Designing a Minibinder for a Bacterial Fe2OG Dioxygenase Domain

The binder covers a surface of strands and loops on a bacterial Fe2OG dioxygenase domain-containing protein, where hydrophobic side chains mingle with charged ones. Every structure and binding effect described here is a computational prediction, not a measurement.

Target sequence: MTRSRSLSQTSLFESARVEEFDLPGAEIVLHRGIWDRAEGDFLCEQLIDELEWRQDKISMFGRVHDVPRLNAWYGDPDCSYSWSGIQMHPNEWTANLRRIRRRVTELASAEFNSALANLYRDGADKVDWHSDDEQVLGLTPVIASVSLGTSRKFRIRRKDRSLTTTDMVLNSGDVLIMRGSTQQLWEHEVPRSKVVKEPRVNLTFRKVMPTA

Starting binder, 74 residues: PSARFLEIMALLRRNSAFLRLVLVIHFDWDDNSDDDDDDDDDDANITEENLEKAAQLLLDEPWDGKPPKPPYGV

Predicted structure:
């Protein structure tokens, strides 16, 4: 076992590390190694096999573009929202998702009623600059992002481009927690990679506010 | 240039992901950006000409003024 800490610490076990980012108007904490690499990679394989993946499409002026990733939406039965005029109902939580949800609920001290799963099949899959700022999430959503499988670069920047972009690598078993005004002021992406050949599963836990 | 054209230009400058999408879908644009790119200039491969072409397309088409929003993740 290769240790990442000095022996002067009182623990003989690897423990999660916490990374904080000094980004004005953002509240971002990265929890490293909530699951170790082996656990995270095993969960990645299980979720790829068990979740109900789909590939969405964007239609614009008669042309159709495949969204460059697969997704699956899970949540409590009352978590419904519309996408392109279509009412979407979440799939029922799996045993794996319930265990992960329980862990991130403890970690964030926040309730989550939904998870959007994204499968990046290889480096060609990506998500462009965006914020989790849909009205159904409220003004200051708490977002818990679980990364499983291959490592991918994650980039975050101010929407007004007033500051340089901040890069980090999200590894298997990491949990990124974003809260406060982060989604109002900052946007993020997972860029394409020419060298990544292995899959990554991301679980983005959010609280969808019930609507009438 | 019309006031609406300038408004569309401003929207595209604020929403580079939508601009890239328009360029890929309608102009066969090769988005070369990846995780090897310069950290400080993610949009360096977008030219003013490309921005103007995208804005002209949106001006000419029956567009509802709303960028598409697929399910997003982290």

Each design is built on and compared with the reference, the best design so far. Mutated residues are the binder's, and the partners they contact are the target's. Mutations made together share responsibility for the outcome.

Problem. Design 1 makes A17E, L21P and G73A. In the second helix, Ala17 touches Asp128, and Leu21 rests on Ile58, Met60 and His65. Near the tail's end, Gly73's backbone hydrogen-bonds to His130. Is this predicted to be the better binder?

Solution. No, it is predicted far worse, and the model cannot place it reliably. Proline may break the helix, glutamate may repel Asp128, and alanine may crowd the tail.

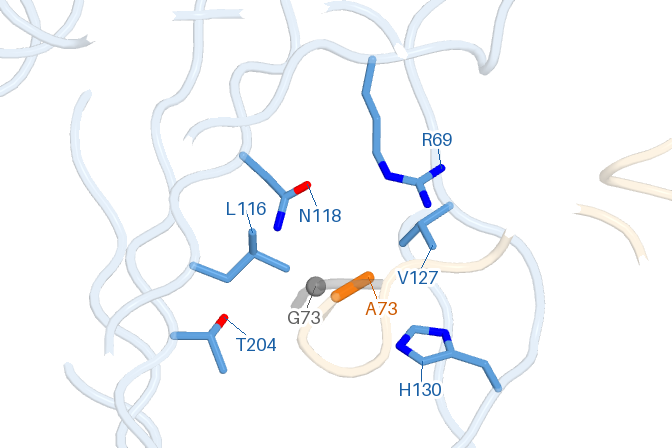
G73A near target Arg69, Asn118 and His130, with the old side chain gray, the new one orange and target residues blue. Only one of the repeated predictions is pictured each time, with dashes for its possible hydrogen bonds; only those that persist from model to model count as bonds in the text.

Problem. Design 2 makes E61K, P70I and V74I, all in loops. Glu61 touches Phe61; Pro70 touches Ile58, Val67 and Trp83; terminal Val74 sits against Ser145 and Phe154. Evaluate the effect on predicted affinity.

Solution. Predicted affinity increases, making this the reference. Lys61 keeps Phe61, Ile70 loses Trp83, and Ile74 adds contact with Met178 and a backbone hydrogen bond to Tyr120. The extra carbon plausibly fills that pocket better.

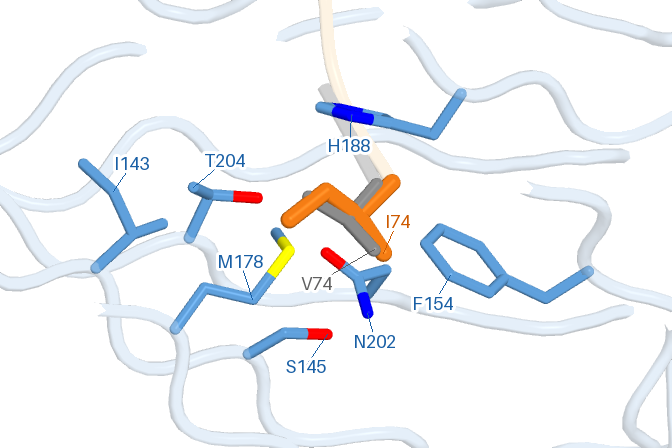
V74I among target Ser145, Phe154 and Met178.

Problem. Design 3 makes I25W, D39E and D42Q. Helical Ile25 lies against Met60, Arg63 and His65. In the acidic loop, Asp39 grazes Arg155, while Asp42 touches Trp129 and forms salt bridges with Arg155 and Arg157. What is the predicted effect on binding?

Solution. Negative, strongly so. Trp25 hydrogen-bonds to His65 but leaves Met60, Glu39 finds no lasting partner, and Gln42 only brushes Arg155. Lost packing and charge pairing may both contribute.

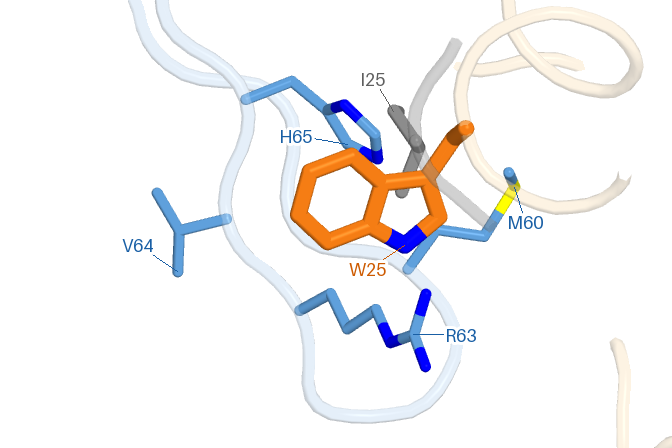
I25W beside target Met60, Arg63 and His65.

Problem. Design 4 makes L21Y, D35E and P68G. Leu21 and loop residue Pro68 both touch Ile58 and Met60, and Leu21 also meets His65. Loop residue Asp35 runs along Lys153, Pro191, Arg192 and Ser193. Is better binding predicted?

Solution. No, much worse binding is predicted. Tyr21 retains only Ile58, Gly68 loses its partners, and Glu35 loses Pro191. Thinner coverage of the hydrophobic patch is a likely cost.

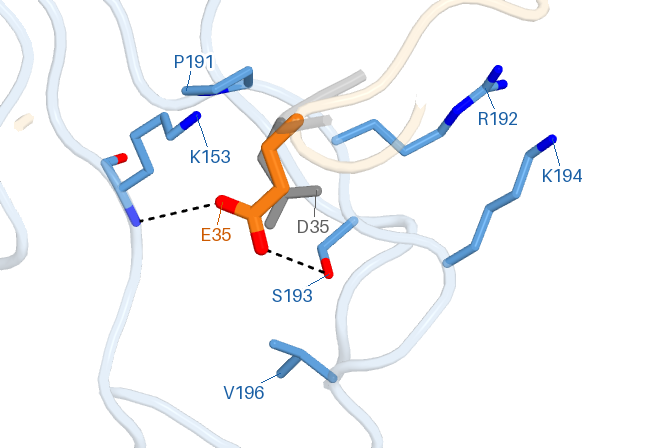
D35E beside target Lys153, Pro191 and Ser193.

Problem. Design 5 makes S33R and D35Q in the acidic loop. Ser33's backbone hydrogen-bonds to Arg192, and Asp35 bonds to Lys153, Arg192 and Ser193. Evaluate the effect on predicted affinity.

Solution. Predicted affinity increases, and both mutations enter the reference. Arg33 forms salt bridges with Asp128 and Glu189, which probably outweigh its proximity to positive Lys126 and Arg155. Gln35 trades the Ser193 hydrogen bond for one to Lys153's backbone.

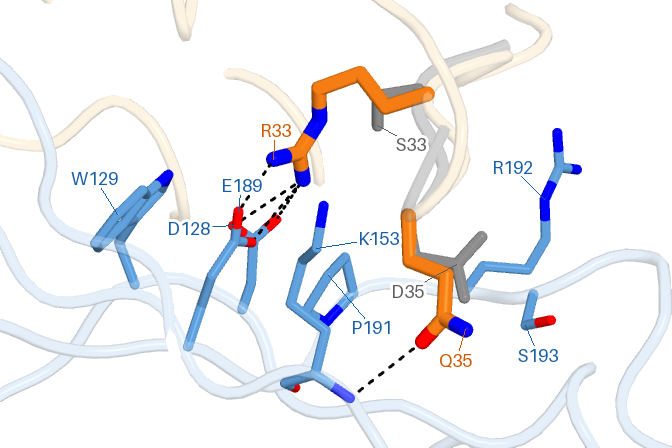
D35Q and S33R near target Asp128, Lys153 and Glu189.

Problem. Design 6 makes Q35E, L57I and K61E. Gln35 bonds to Lys153 and Arg192, while Leu57, in the third helix, and Lys61 touch Phe61. What is the predicted effect on binding?

Solution. Negative. Both Phe61 contacts survive, and Glu35 bonds to Arg155 and Ser193 instead of Lys153's backbone. The binder's second helix loses contacts with Met60 and Asp128, but the cause is unclear.

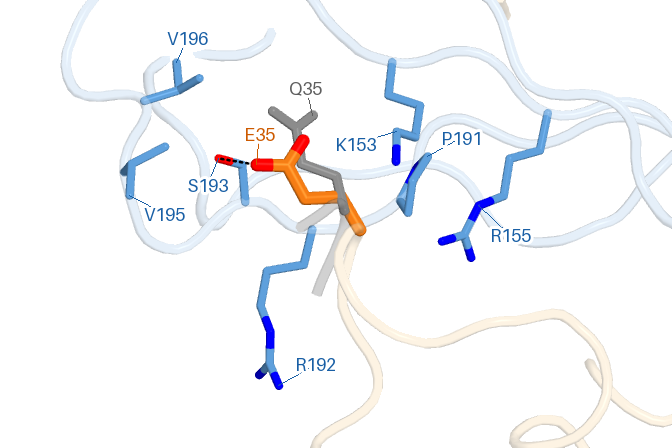
Q35E near target Lys153, Arg155 and Ser193.

Problem. Design 7 makes R33I and I74F. Arg33 pairs with Asp128 and Glu189, and Ile74 occupies the pocket by Ser145 and Phe154. Is this predicted to be the better binder?

Solution. No, it is predicted worse. Phe74 stays in the pocket and reaches Ile143, Leu176, Met178 and His188, though its backbone loses Tyr120. Ile33 holds nothing steadily, so the missing salt bridges are the likelier cost.

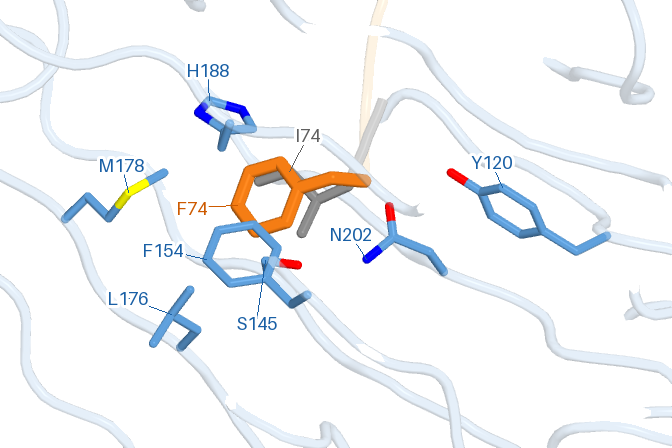
I74F among target Phe154, Leu176, Met178 and His188.

Problem. Design 8 makes Q35D and Y72H. Gln35 lies along Lys153, Pro191 and Ser193, and the tail's Tyr72 touches Val127 and His130. Evaluate the effect on predicted affinity.

Solution. No effect is discernible in the prediction, and the reference stands. Asp35 regains the Ser193 hydrogen bond, while His72 keeps His130 and bonds to Asn118 and Arg206. Unless the changes cancel, this suggests Arg33 mattered more than Gln35 in design 5.

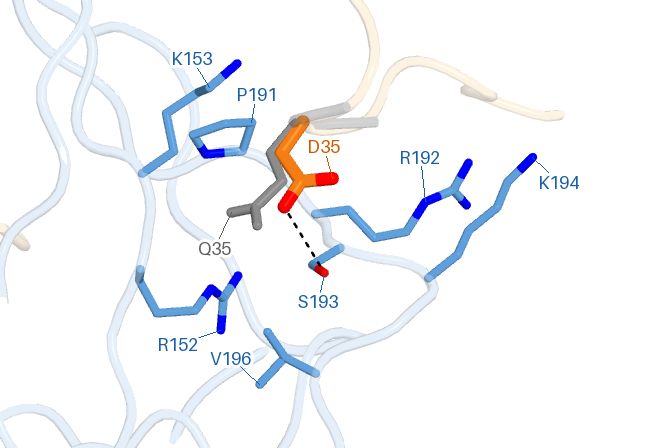
Q35D beside target Lys153, Arg192 and Ser193.

Problem. Design 9 makes H26L and R33K. Helical His26 touches Met60, Phe61 and Arg63 and hydrogen-bonds to Met60's backbone; Arg33 bridges Asp128 and Glu189. How is binding predicted to respond?

Solution. Negatively, by a wide margin. Leu26 keeps only Phe61, and Lys33 has no stable partner. A flat ring may suit position 26, and lysine's single amino group may be unable to replace arginine's broad guanidinium.

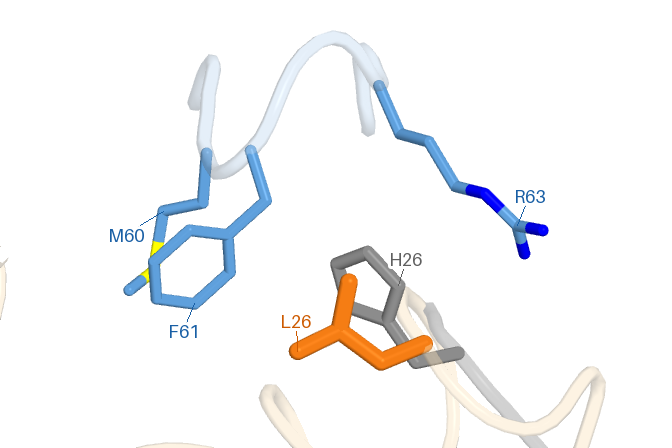
H26L beside target Met60, Phe61 and Arg63.

Problem. Design 10 makes D42W, G73D and I74Y. Asp42 touches Trp129 and pairs with Arg157, Gly73 bonds to His130, and Ile74's backbone bonds to Tyr120, Arg200 and Asn202. Is better binding predicted?

Solution. No, far worse binding is predicted. Trp42 touches only Arg161, Asp73 loses its hydrogen bond, and Tyr74 leaves the pocket. Since phenylalanine fits there, tyrosine's hydroxyl or the new charge beside it may be what dislodges the tail.

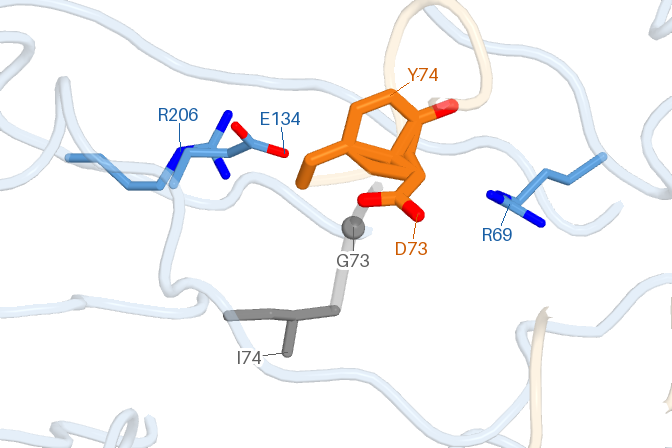
I74Y and G73D near target Arg69, Glu134 and Arg206, with the old binder overlaid on the new pose.

Problem. Design 11 makes H26F, D42N and W63F. His26 contacts Met60, Phe61 and Arg63, Asp42 contacts Trp129 and Arg157, and loop residue Trp63 leans on Phe61. Evaluate the effect on predicted affinity.

Solution. Predicted affinity increases, and this becomes the reference. Phe26 and Phe63 keep their predecessors' packing partners, while Asn42 exchanges the salt bridge for a hydrogen bond to Thr165. A more hydrophobic ring may suit Met60 and Phe61, even without histidine's hydrogen bond.

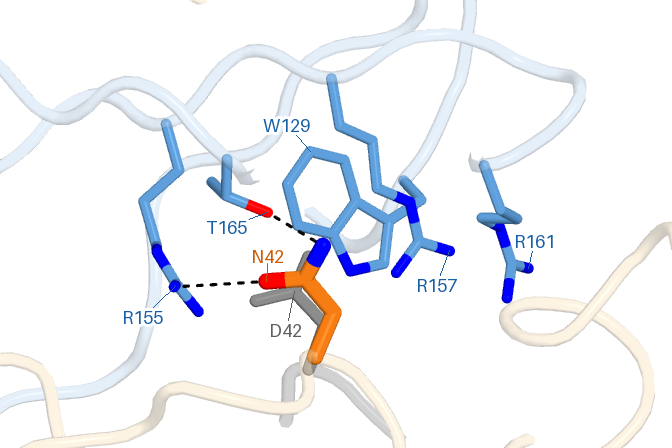
D42N near target Trp129, Arg157 and Thr165.

Problem. Design 12 makes I25W and G73S. Ile25 touches Arg63 and His65, and Gly73's backbone bonds to His130 and His188. What is the predicted effect on binding?

Solution. Sharply negative, although Ser73 gains hydrogen bonds to Asn118 and Tyr120. It loses His188, and Trp25 takes up Ile58 while the binder's Leu21 loses Ile58 and His65. The bulky indole may disturb the helix's seating.

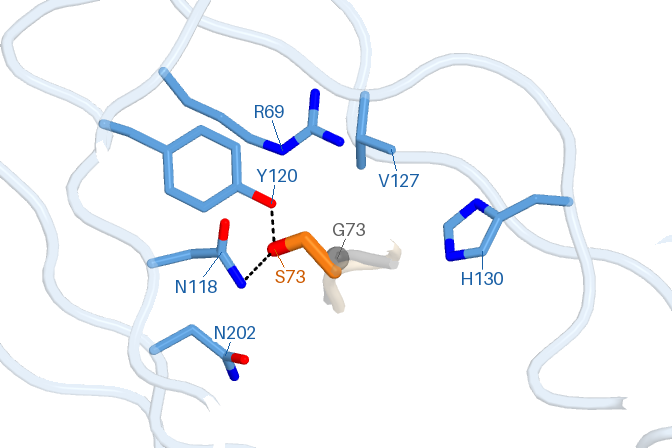
G73S among target Asn118, Tyr120 and His130.

Problem. Design 13 makes F18Y, R33P and L58H. Helical Phe18 and Leu58 touch Met60 and Phe61 respectively, and Arg33 binds Asp128, Glu189 and Arg192. Is this predicted to be the better binder?

Solution. No, it is predicted far worse. Tyr18 and His58 keep their partners, but Pro33 merely skims Lys194. Losing both the salt bridges and the backbone bond to Arg192 probably loosens the loop.

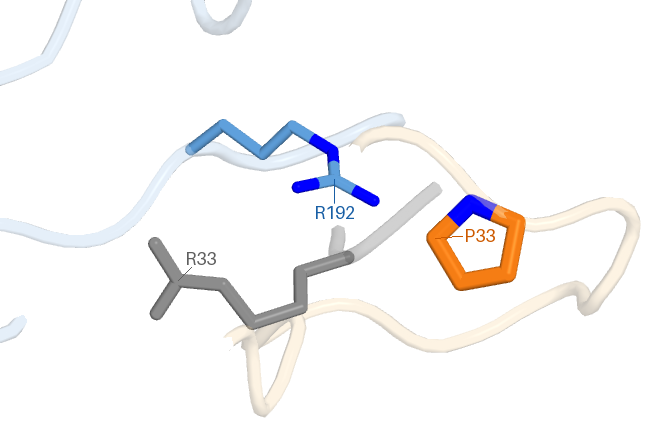
R33P near target Arg192, with the old binder overlaid on the new pose.

Problem. Design 14 makes R33S, I70P and I74V, restoring the starting residues. Arg33 pairs with Asp128 and Glu189, Ile70 touches Ile58, and Ile74 sits in the pocket. Evaluate the effect on predicted affinity.

Solution. Predicted affinity decreases greatly. Pro70 adds Val67, but Ser33 keeps only the Arg192 backbone bond and Val74 loses the Tyr120 bond. Together these losses probably undo the earlier gains.

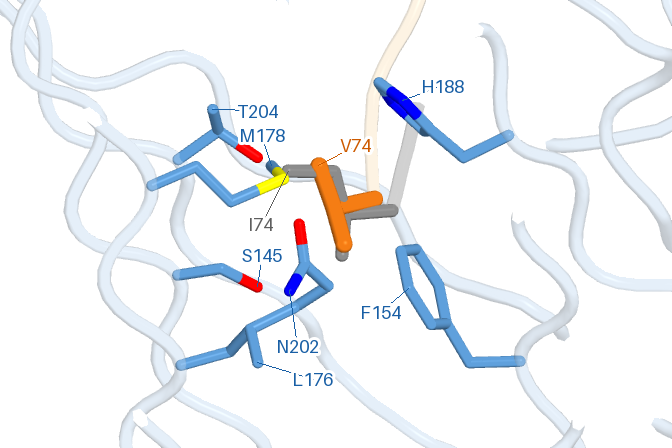
I74V among target Ser145, Phe154 and His188.

Problem. Design 15 makes F18L, N42E and L58F. Phe18 rests on Met60, Asn42 contacts Trp129, Arg157 and Thr165, and Leu58 touches Phe61. What is the predicted effect?

Solution. Negative, and markedly. Glu42 leaves Trp129 despite gaining salt bridges to Arg155, Arg157 and Arg161. Leu18 scarcely reaches Met60, and while Phe58 covers Met60 and Phe61, the binder's Pro62 and Phe63 lose Phe61. The charge pairs apparently cannot offset the disturbed packing.

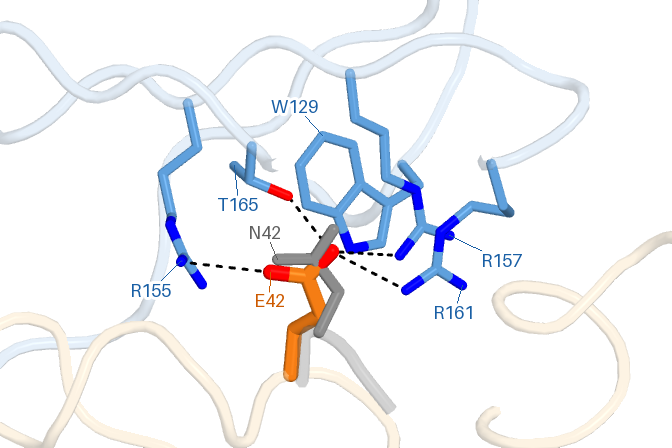
N42E near target Trp129, Arg155, Arg157 and Arg161.

Problem. Design 16 makes D28G and N32D in the acidic loop. Asp28 has no consistent partner, and Asn32 only grazes Arg192 and Lys194. Is better binding predicted?

Solution. No, it is predicted comparable, and the reference stands. Gly28 remains unengaged, and Asp32 gains a backbone hydrogen bond to Arg192. Both positions seem peripheral.

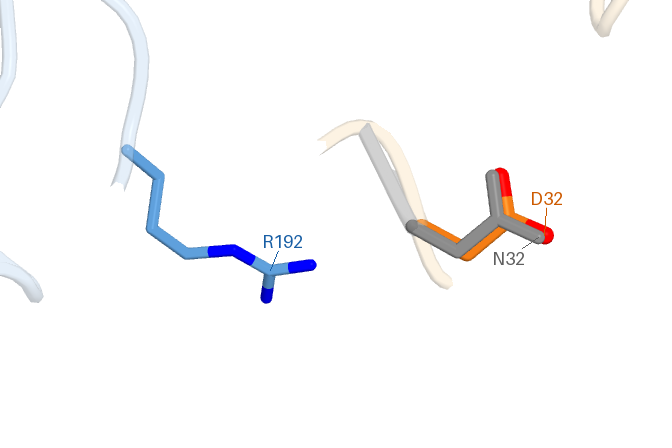
N32D beside target Arg192.

The best overall is design 11, which carries H26F, S33R, D35Q, D42N, E61K, W63F, P70I and V74I. It has a confidently modelled interface and is predicted to bind far better than the start.

Final binder: PSARFLEIMALLRRNSAFLRLVLVIFFDWDDNRDQDDDDDDNDANITEENLEKAAQLLLDKPFDGKPPKIPYGI

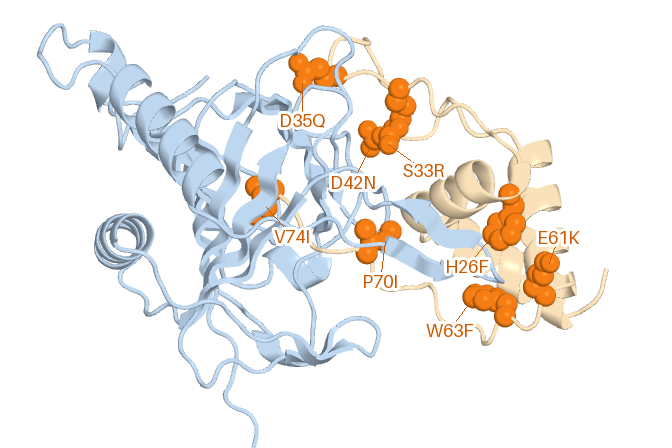
The final complex, with the target pale blue, the binder pale orange and side chains that differ from the start as orange spheres.

Although no mutation is tested alone, the predictions favor hydrophobic coverage of target Ile58, Met60, Phe61 and His65, using binder Phe18, Leu21, Ile25, Phe26, Leu58 and Pro68. In the acidic loop, they favor arginine at 33 for target Asp128 and Glu189, glutamine or aspartate at 35, and a short polar residue, asparagine in the best design, at 42 against target Trp129. In the tail, they favor glycine at 73 and isoleucine at 74, in the pocket by target Ser145 and Phe154.

They argue against proline or tyrosine at 21, tryptophan at 25, leucine at 26, giving up arginine at 33, glutamate at 35, longer side chains at 42, and alanine, serine or aspartate at 73. Extra hydrogen bonds or salt bridges do not reliably improve predicted binding when existing packing is lost.